The site posed a problem of mixed chemistry: a helical face on which charged side chains lay among small nonpolar ones, with loops alongside, so that a binder had to accommodate charge and cover hydrophobic surface together. The target was a polymerase nucleotidyl transferase domain-containing protein from Candidatus Glassbacteria, possibly a single domain of it, and the binder was a nanobody. Nothing was measured; all structures and effects on binding were computed.

Target sequence: MDNRIKRVLAELKVKLTQQYGARLQGVYLFGSYARNEADEESDVDILVVLDRVESYSEAINRSSEAISEISLKYGLTISRVFSTDKQWREDPTLFFLNVREEAIPV

Starting nanobody: QVQLVESGGALVQPGGSLRLSCAASGFTSDIYVNRWYRQAPGKEREWVAGMIADDNDKSYEDSVKGRFTISRDDARNTVYLQMNSLKPEDTAVYYCNVWDEEDYWGQGTQVTVSS

Modelled complex:
């Protein structure tokens, strides 16, 4: 993983920790960056695990400022997916099966 | 083999100061993230402070900002947490963490703030 992406992930973790506090159960990198297959056009794909997700749009909105700041600072696109801890551990869909196989904890 | 060894935890009075140390060995990367976490009895482990090793960018949880300082001595490969103006709510086991694509943890050092 190159040094710029390590900085992006480190800053993401700090911002998300500040935004969600005790609700934040984990942050995981997945997708092409986690597989070491990314190019300059690739999104930085993160899974944000919360204790509960009562409104997906609320979760998106709460993180938008932090995501936008880091995106602008580093000139890249950050894509975020929210889930509960139960989904992260147990959801049998292909998406979660694939993420669990490749995810790098942040 | 990566190893982290914490030291410096103690019993101190409210308003006191304490410096925690974390000696690190076995890292091969020149960029990694140093973090401190703490865990009070009956609570989840919570993030306290962090820094990126090569540019000294530092960040703090709001309740410790202005009282705690993370720092690094590259020559000794050691990370410090200077804790000033200690409060009873700072009582916890403090864990050193290094992140470099995976998490590495120390064993923890107990800090108790009590009169």
């Amino acid at each position: 993983m190159d040094n710029r992406i390590k900085r992006v992930l480190a800053e993401l973790k700090v911002k998300l920790t500040q935004q969600y506090g005790a609700r934040l159960q984990g942050v995981y990198l997945f997708g092409s960056y986690a597989r070491n297959e990314a190019d300059e056009e690739s999104d930085v794909d993160i899974l944000v695990v919360l204790d509960r997700v009562e409104s997906y749009s609320e979760a998106i909105n709460r993180s938008s400022e932090a995501i936008s700041e880091i995106s602008l600072k580093y000139g890249l696109t950050i894509s975020r997916v929210f889930s509960t801890d139960k989904q992260w551990r147990e959801d049998p869909t292909l998406f979660f099966l694939n993420v669990r196989e490749e995810a790098i904890p942040v | 083999q990566v190893q982290l060894v914490e030291s410096g935890g103690a019993l101190v009075q409210p308003g006191g100061s304490l410096r925690l140390s974390c000696a690190a060995s076995g890292f091969t990367s020149d960029i990694y993230v140093n973090r401190w976490y703490r865990q009070a009895p009956g609570k989840e482990r919570e993030w306290v402070a962090g820094m990126i090793a090569d540019d000294n960018d530092k960040s703090y949880e709001d309740s410790v900002k202005g009282r705690f300082t993370i720092s690094r001595d590259d020559a000794r490969n050691t990370v410090y947490l200077q804790m000033n103006s200690l409060k009873p709510e700072d009582t916890a086991v403090y864990y050193c963490n290094v992140w470099d694509e995976e998490d590495y943890w120390g064993q923890g050092t107990q800090v108790t703030v009590s009169s």

Nanobody residues were numbered sequentially, without an antibody numbering scheme. Initially, CDR1 lay against the target's Asn3, Lys6 and Ala10, CDR2 against Arg7, Ala10 and Val14, and CDR3 against Met1, Lys6, Leu9, Pro105 and Val106. Each trial mutated the best design so far, and mutations were carried forward only where stated.

## Trial 1

As a result of mutating aspartate 55 to histidine and aspartate 100 to tryptophan, predicted affinity decreased sharply. These acids, in CDR2 and CDR3, had formed salt bridges with the target's Arg7 and Lys6, respectively. The variant could not be placed reliably, perhaps because neither replacement offered a negative charge.

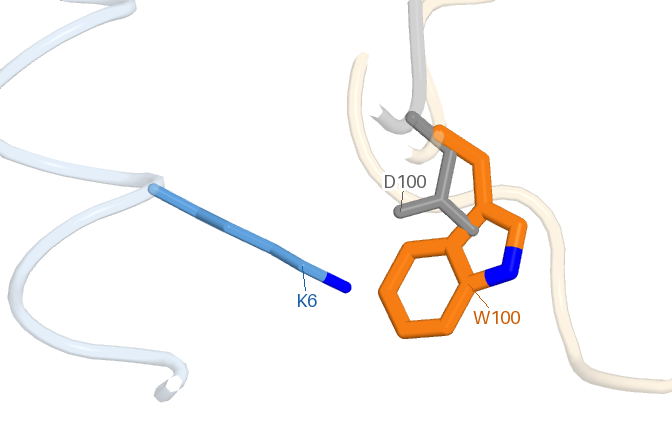
Aspartate 100 to tryptophan, laid onto the earlier pose near target Lys6, with the old side chain gray, the new one orange and target residues blue. In every panel, a dashed line is a polar contact in that particular model; the description keeps to bonds found in a majority of the models.

## Trial 2

What isoleucine 31 to leucine and aspartate 100 to glutamate produced was much weaker predicted binding. Ile31 had rested against the target's Asn3 and Lys6, and Asp100 had paired with Lys6. No dependable pose emerged. Both mutations preserved chemical class, suggesting that branching or reach mattered for at least one.

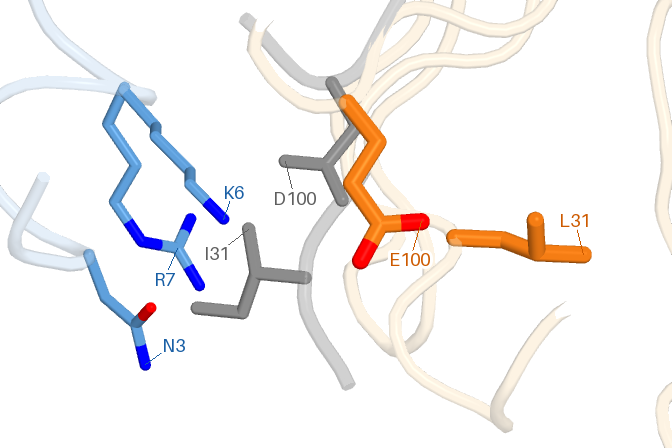
Isoleucine 31 to leucine and aspartate 100 to glutamate, overlaid on the earlier pose beside target Asn3, Lys6 and Arg7.

## Trial 3

For aspartate 55 to serine, lysine 58 to threonine and glutamate 101 to aspartate, the model expected binding to fall steeply. Asp55 had paired with target Arg7, while Glu101 had touched Met1 and Lys6 and hydrogen-bonded to the Met1 backbone; Lys58 had no consistent partner. Lost charge or shortened reach may have contributed, but the binding geometry was uncertain.

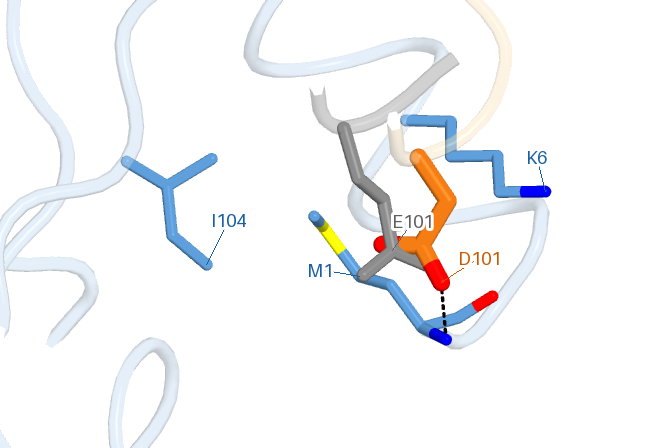
Glutamate 101 to aspartate, with target Met1, Lys6 and Ile104.

## Trial 4

The serine 59 to isoleucine variant seemingly had far lower computed affinity than the best design so far. Ser59, in CDR2, had touched target Val14, a plausible partner for a nonpolar side chain. The variant nevertheless lacked a reliable pose, and the contacts gave no explanation.

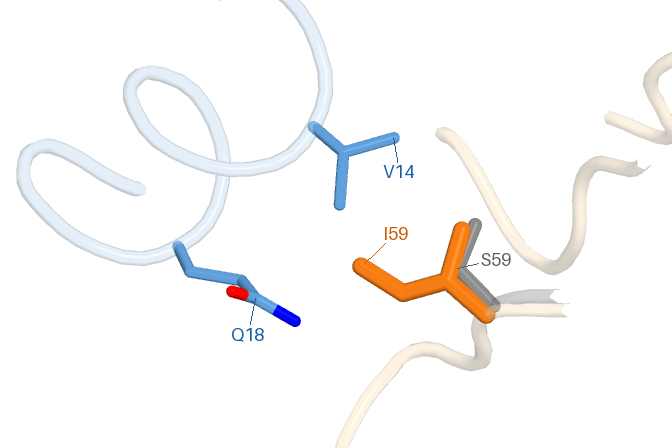
Serine 59 to isoleucine, overlaid on the earlier pose near target Val14 and Gln18.

## Trial 5

With isoleucine 31 to leucine, aspartate 54 to serine and aspartate 103 to glutamate, the binder's modelled hold loosened greatly. Ile31 had contacted target Asn3 and Lys6, Asp54 had paired with Arg7, and Asp103 had grazed Pro105. Serine could not supply the salt bridge, but without a trustworthy structure the cause remained unresolved.

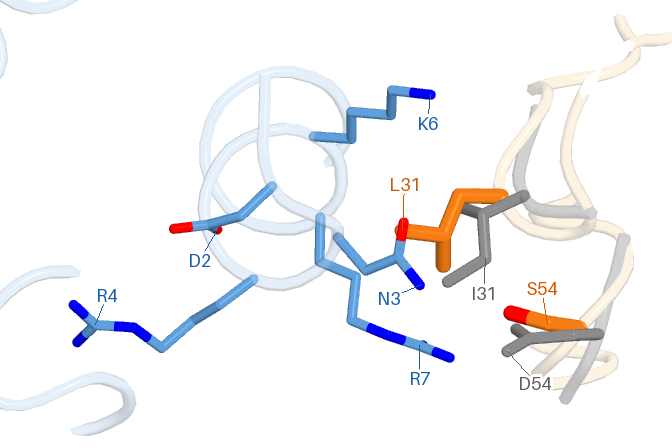
Isoleucine 31 to leucine and aspartate 54 to serine, overlaid on the earlier pose near target Asn3, Lys6 and Arg7.

## Trial 6

Against the best design so far, aspartate 103 to asparagine gave stronger predicted binding and was carried forward. The CDR3 aspartate had only brushed target Pro105; asparagine brushed Val106 as well, and the binder's Glu101 gained a salt bridge with target Lys6. A neutral amide may have suited this nonpolar loop better than a carboxylate.

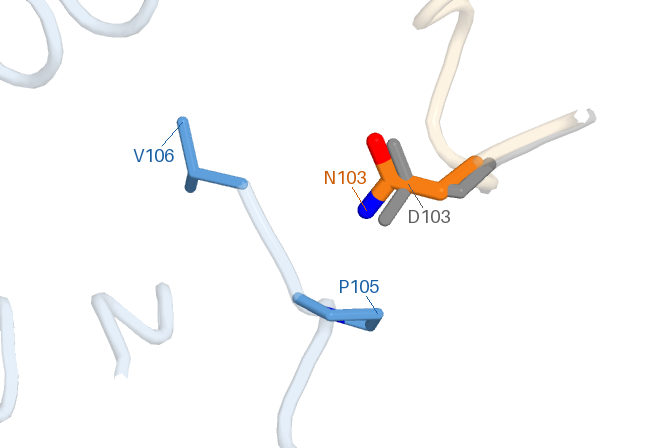
Aspartate 103 to asparagine, beside target Pro105 and Val106.

## Trial 7

As a result of serine 59 to isoleucine, now alongside Asn103, predicted affinity decreased greatly. Isoleucine extended the contact from target Val14 to Thr17 and Gln18, and the binder's Tyr32 met Arg7. However, the binder's Ile31 left Asn3 and its framework Trp47 left Val14, so the added bulk may have disturbed packing elsewhere.

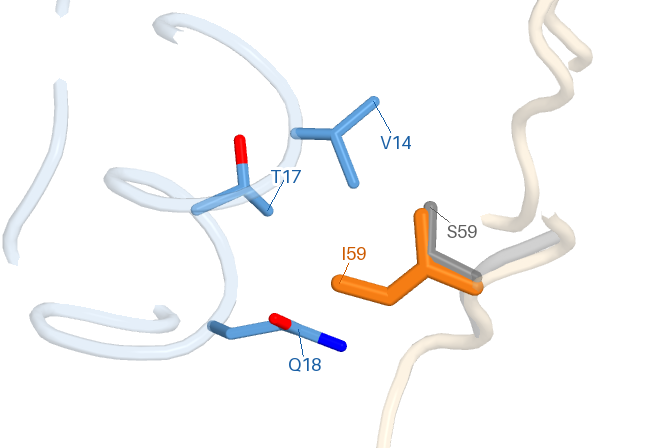
Serine 59 to isoleucine near target Val14, Thr17 and Gln18, with the old binder laid onto the new pose.

## Trial 8

Tyrosine 32 to leucine with alanine 53 to serine produced tighter predicted binding, and both mutations were kept. Tyr32, in CDR1, had lacked a steady partner, whereas leucine lay against target Asn3 and Lys6, although neighboring Ile31 lost Asn3. Position 53 made no lasting target contact in either form. Leucine's packing was the likelier contributor, but neither mutation was tested alone.

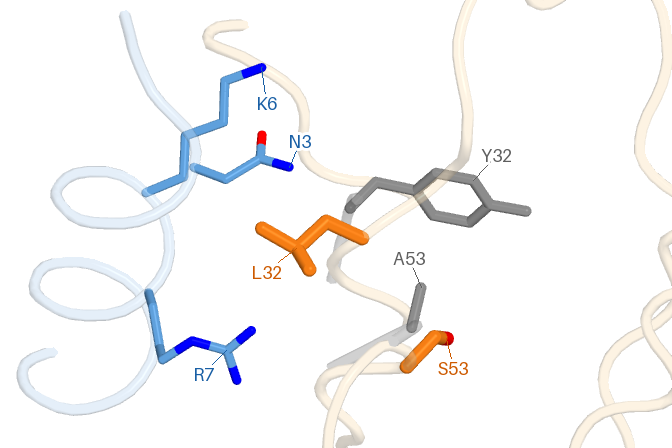
Tyrosine 32 to leucine and alanine 53 to serine, with target Asn3, Lys6 and Arg7.

## Trial 9

For arginine 35 to aspartate and aspartate 54 to glutamate, the model expected a large fall in binding. Arg35 had placed a positive charge near target Lys13, but aspartate scarcely reached that lysine and formed no salt bridge. Glu54 retained the pairing with target Arg7. The binder's Ser29 and Ile31 gained contacts around Lys6 and Arg7, while its Leu32 lost Lys6 and Trp47 lost Val14. Relieving repulsion was apparently insufficient in this combination.

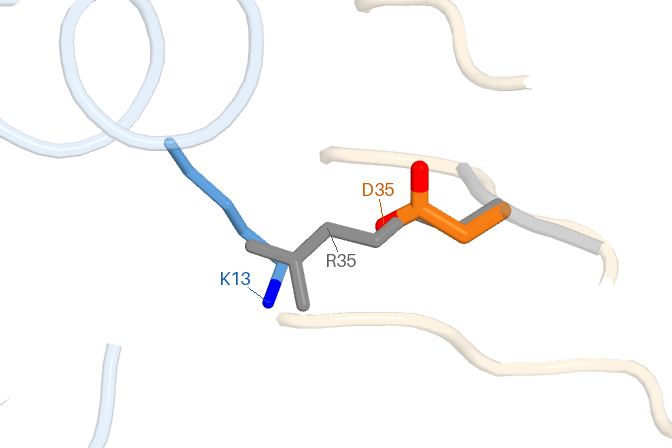
Arginine 35 to aspartate near target Lys13, with the old binder laid onto the new pose.

## Trial 10

Seemingly, the variant carrying isoleucine 52 to arginine, aspartate 54 to serine and serine 59 to glycine had much lower computed affinity. These CDR2 residues had covered target Arg7, Ala10 and Val14. No convincing complex was obtained; introducing a positive charge near Arg7 while removing an acidic partner was plausibly unfavorable.

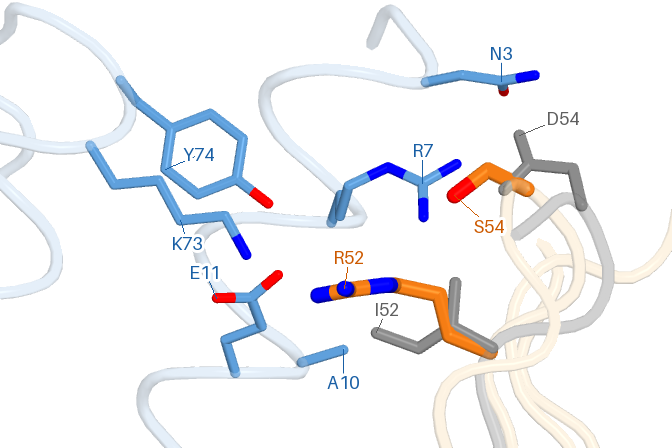
Isoleucine 52 to arginine and aspartate 54 to serine, overlaid on the earlier pose near target Arg7, Ala10 and Glu11.

## Trial 11

With isoleucine 52 to arginine and aspartate 54 to valine, the predicted hold loosened markedly. Ile52 had lain against target Arg7 and Ala10, and Asp54 had paired with Arg7. The pose was again unreliable, consistent with the same charge conflict, though arginine's effect was not isolated.

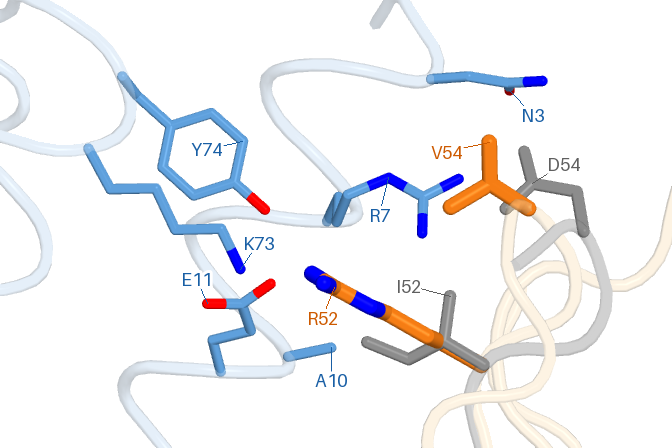
Isoleucine 52 to arginine and aspartate 54 to valine, overlaid on the earlier pose near target Arg7, Ala10 and Glu11.

## Trial 12

Relative to the best design so far, valine 33 to isoleucine with asparagine 103 to arginine was predicted to bind far more weakly. Val33 had sat against target Ala10, and Asn103 at the edge of Pro105 and Val106. The variant had no well-defined placement. Crowding at Ala10 and repulsion from target Lys13 were both possible causes.

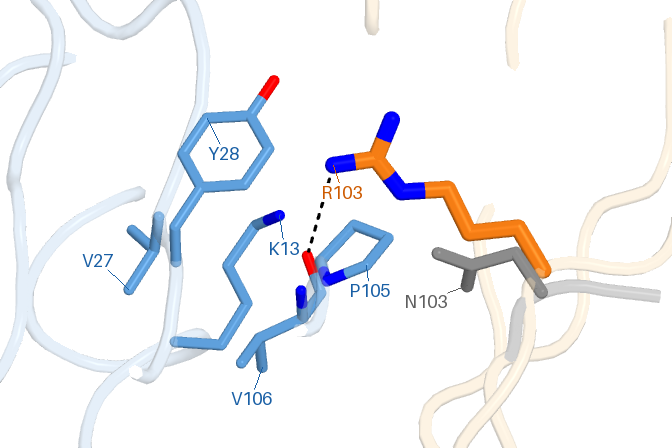
Asparagine 103 to arginine, with target Lys13, Pro105 and Val106.

## Trial 13

As a result of leucine 32 to arginine, serine 53 to alanine and aspartate 55 to threonine, predicted affinity dropped sharply. Leu32 had contacted target Asn3 and Lys6, Ser53 had no steady partner, and Asp55 had paired with Arg7 while lying near the like-charged Glu11. The pose was indeterminate, possibly because the binder had become more positive opposite a basic patch.

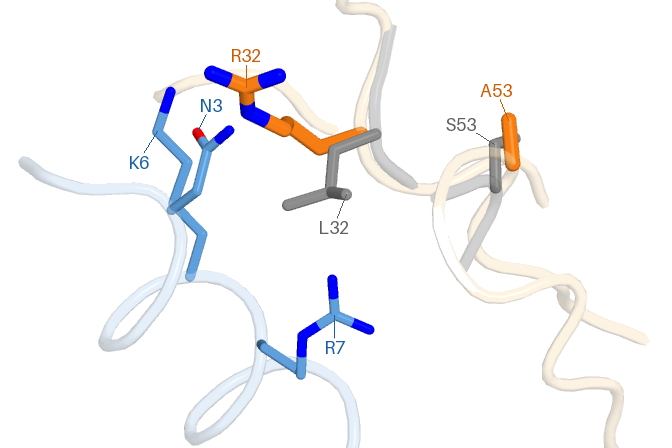
Leucine 32 to arginine and serine 53 to alanine, overlaid on the earlier pose near target Asn3, Lys6 and Arg7.

## Trial 14

What leucine 32 to isoleucine, isoleucine 52 to valine and serine 59 to alanine produced was weaker predicted binding. Position 32 still touched target Asn3 and Lys6, and position 59 still touched Val14, but the shorter Val52 kept Arg7 and lost Ala10. That loss may have outweighed a new salt bridge between the binder's Asp57 and target Lys73.

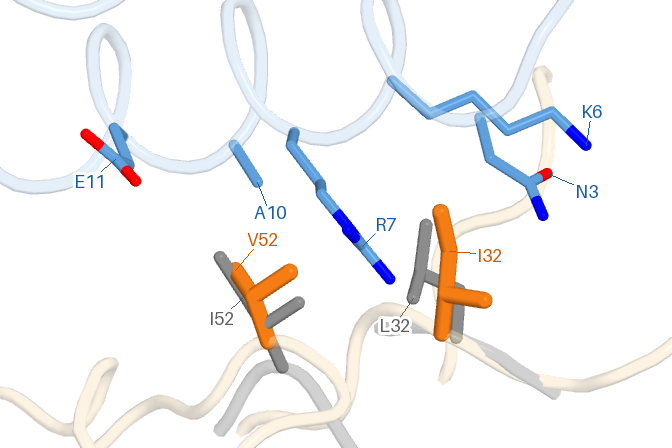
Leucine 32 to isoleucine and isoleucine 52 to valine, with target Asn3, Lys6, Arg7 and Ala10.

## Trial 15

For leucine 32 to isoleucine, aspartate 54 to asparagine and aspartate 100 to glycine, the model expected binding to fall substantially and found no credible pose. Ile32 had preserved leucine's contacts in the preceding trial, so removal of the acids paired with target Arg7 and Lys6 seemed the likelier cause.

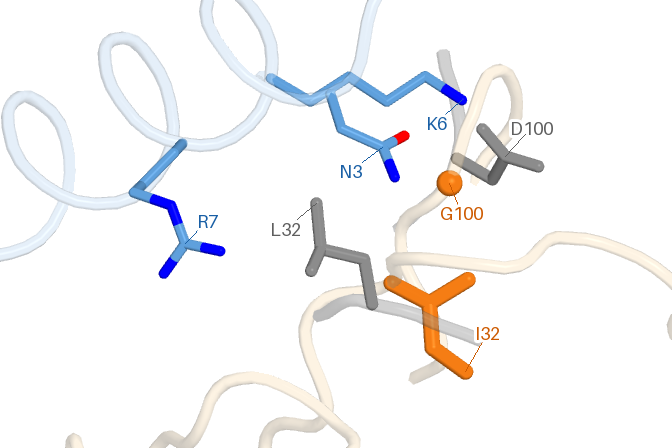
Leucine 32 to isoleucine and aspartate 100 to glycine, overlaid on the earlier pose near target Asn3, Lys6 and Arg7.

## Trial 16

The variant with aspartate 54 to histidine and aspartate 57 to threonine appeared to have far lower computed affinity. Threonine removed a negative charge near target Glu11, but histidine replaced a salt-bridge partner of Arg7. With no secure pose, it was unclear whether either new residue made useful contacts.

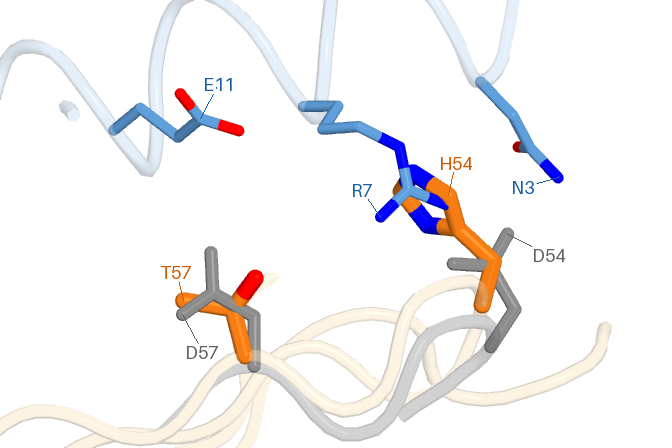
Aspartate 54 to histidine and aspartate 57 to threonine, overlaid on the earlier pose near target Asn3, Arg7 and Glu11.

## Trial 17

With serine 59 to isoleucine, this time in the design carrying Leu32 and Ser53, the modelled hold loosened greatly. Isoleucine touched only target Val14, as serine had, and the contacts did not account for the decline.

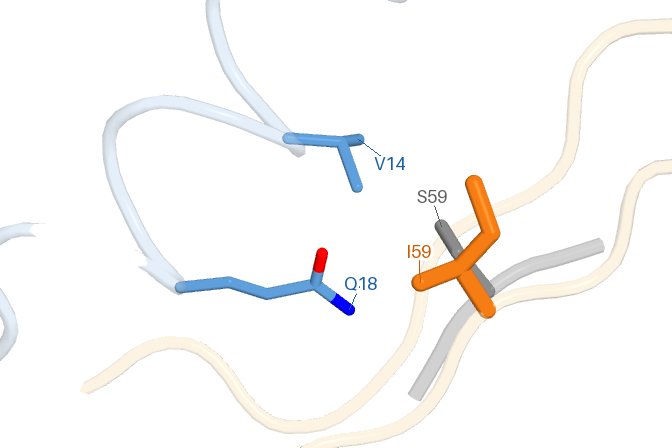
Serine 59 to isoleucine, beside target Val14 and Gln18.

## Trial 18

Compared with the best design so far, the combination of arginine 35 to isoleucine, aspartate 54 to tyrosine and serine 59 to isoleucine gave stronger predicted binding and was retained. The pose shifted. Ile35 replaced the like-charge encounter with target Lys13 by packing against Lys13 and Thr17. Tyr54 gave up the salt bridge but lay against target Arg7 and Glu11, hydrogen-bonding to the Arg7 backbone and to Glu11. Ile59 reached from Val14 to Thr17 and Gln18.

The binder's Ser29 gained a hydrogen bond to Lys6, Ile31 gained Asn3 and Lys6, and Asp57 no longer sat near Glu11, while Leu32 lost Lys6 and Trp47 lost Val14. Since Ile59 alone had been unfavorable each time, it probably depended on its companions or the shifted pose; no single mutation could be credited.

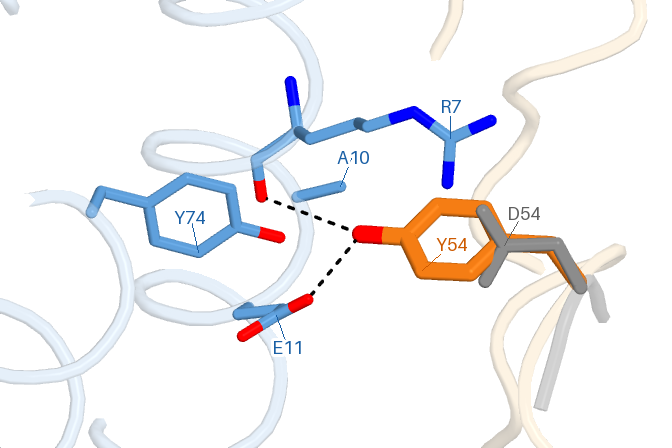
Aspartate 54 to tyrosine near target Arg7, Ala10, Glu11 and Tyr74, with the old binder laid onto the new pose.

## Final design and interface preferences

The design from trial 18 was the best overall, with a confidently modelled interface and far stronger predicted binding than the starting nanobody. It carried Leu32, Ile35, Ser53, Tyr54, Ile59 and Asn103.

Final nanobody: QVQLVESGGALVQPGGSLRLSCAASGFTSDILVNIWYRQAPGKEREWVAGMISYDNDKIYEDSVKGRFTISRDDARNTVYLQMNSLKPEDTAVYYCNVWDEENYWGQGTQVTVSS

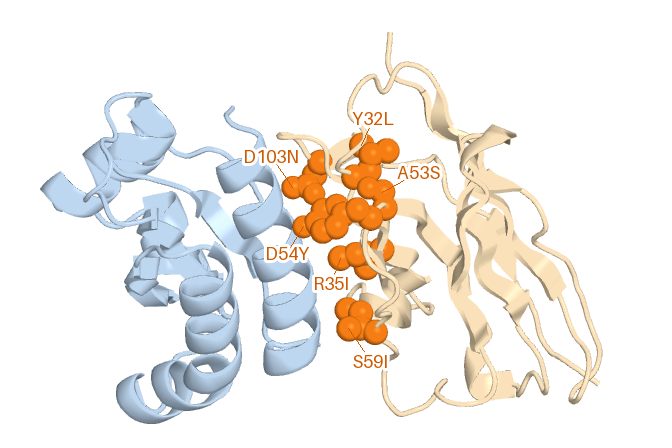
The final complex, with the target pale blue, the binder pale orange and side chains differing from the start as orange spheres.

The predictions favored acidic partners for target Lys6, supplied by the binder's Asp100 and Glu101 and supported by a hydrogen bond from Ser29. Along the helix from Asn3 to Gln18, they favored nonpolar cover from the binder's Ile31, Val33, Ile35, Trp47, Ile52 and Ile59. The binder's Trp99, which was never varied, spanned the helix and the Pro105–Val106 loop. Neutral polar groups suited the margins: the binder's Asn103 finally hydrogen-bonded to target Lys13 and the Val106 backbone, and its Tyr54 engaged both Arg7 and Glu11. A salt bridge to Arg7 was dispensable in that arrangement, and the binder's Asp55 remained close to the like-charged Glu11.

The predictions disfavored variants that added arginine near the target's basic residues, replaced Asp100 or shortened Ile52, although all of these changes came with others. They also disfavored isoleucine at binder position 59 on its own, accepting it only together with Ile35 and Tyr54.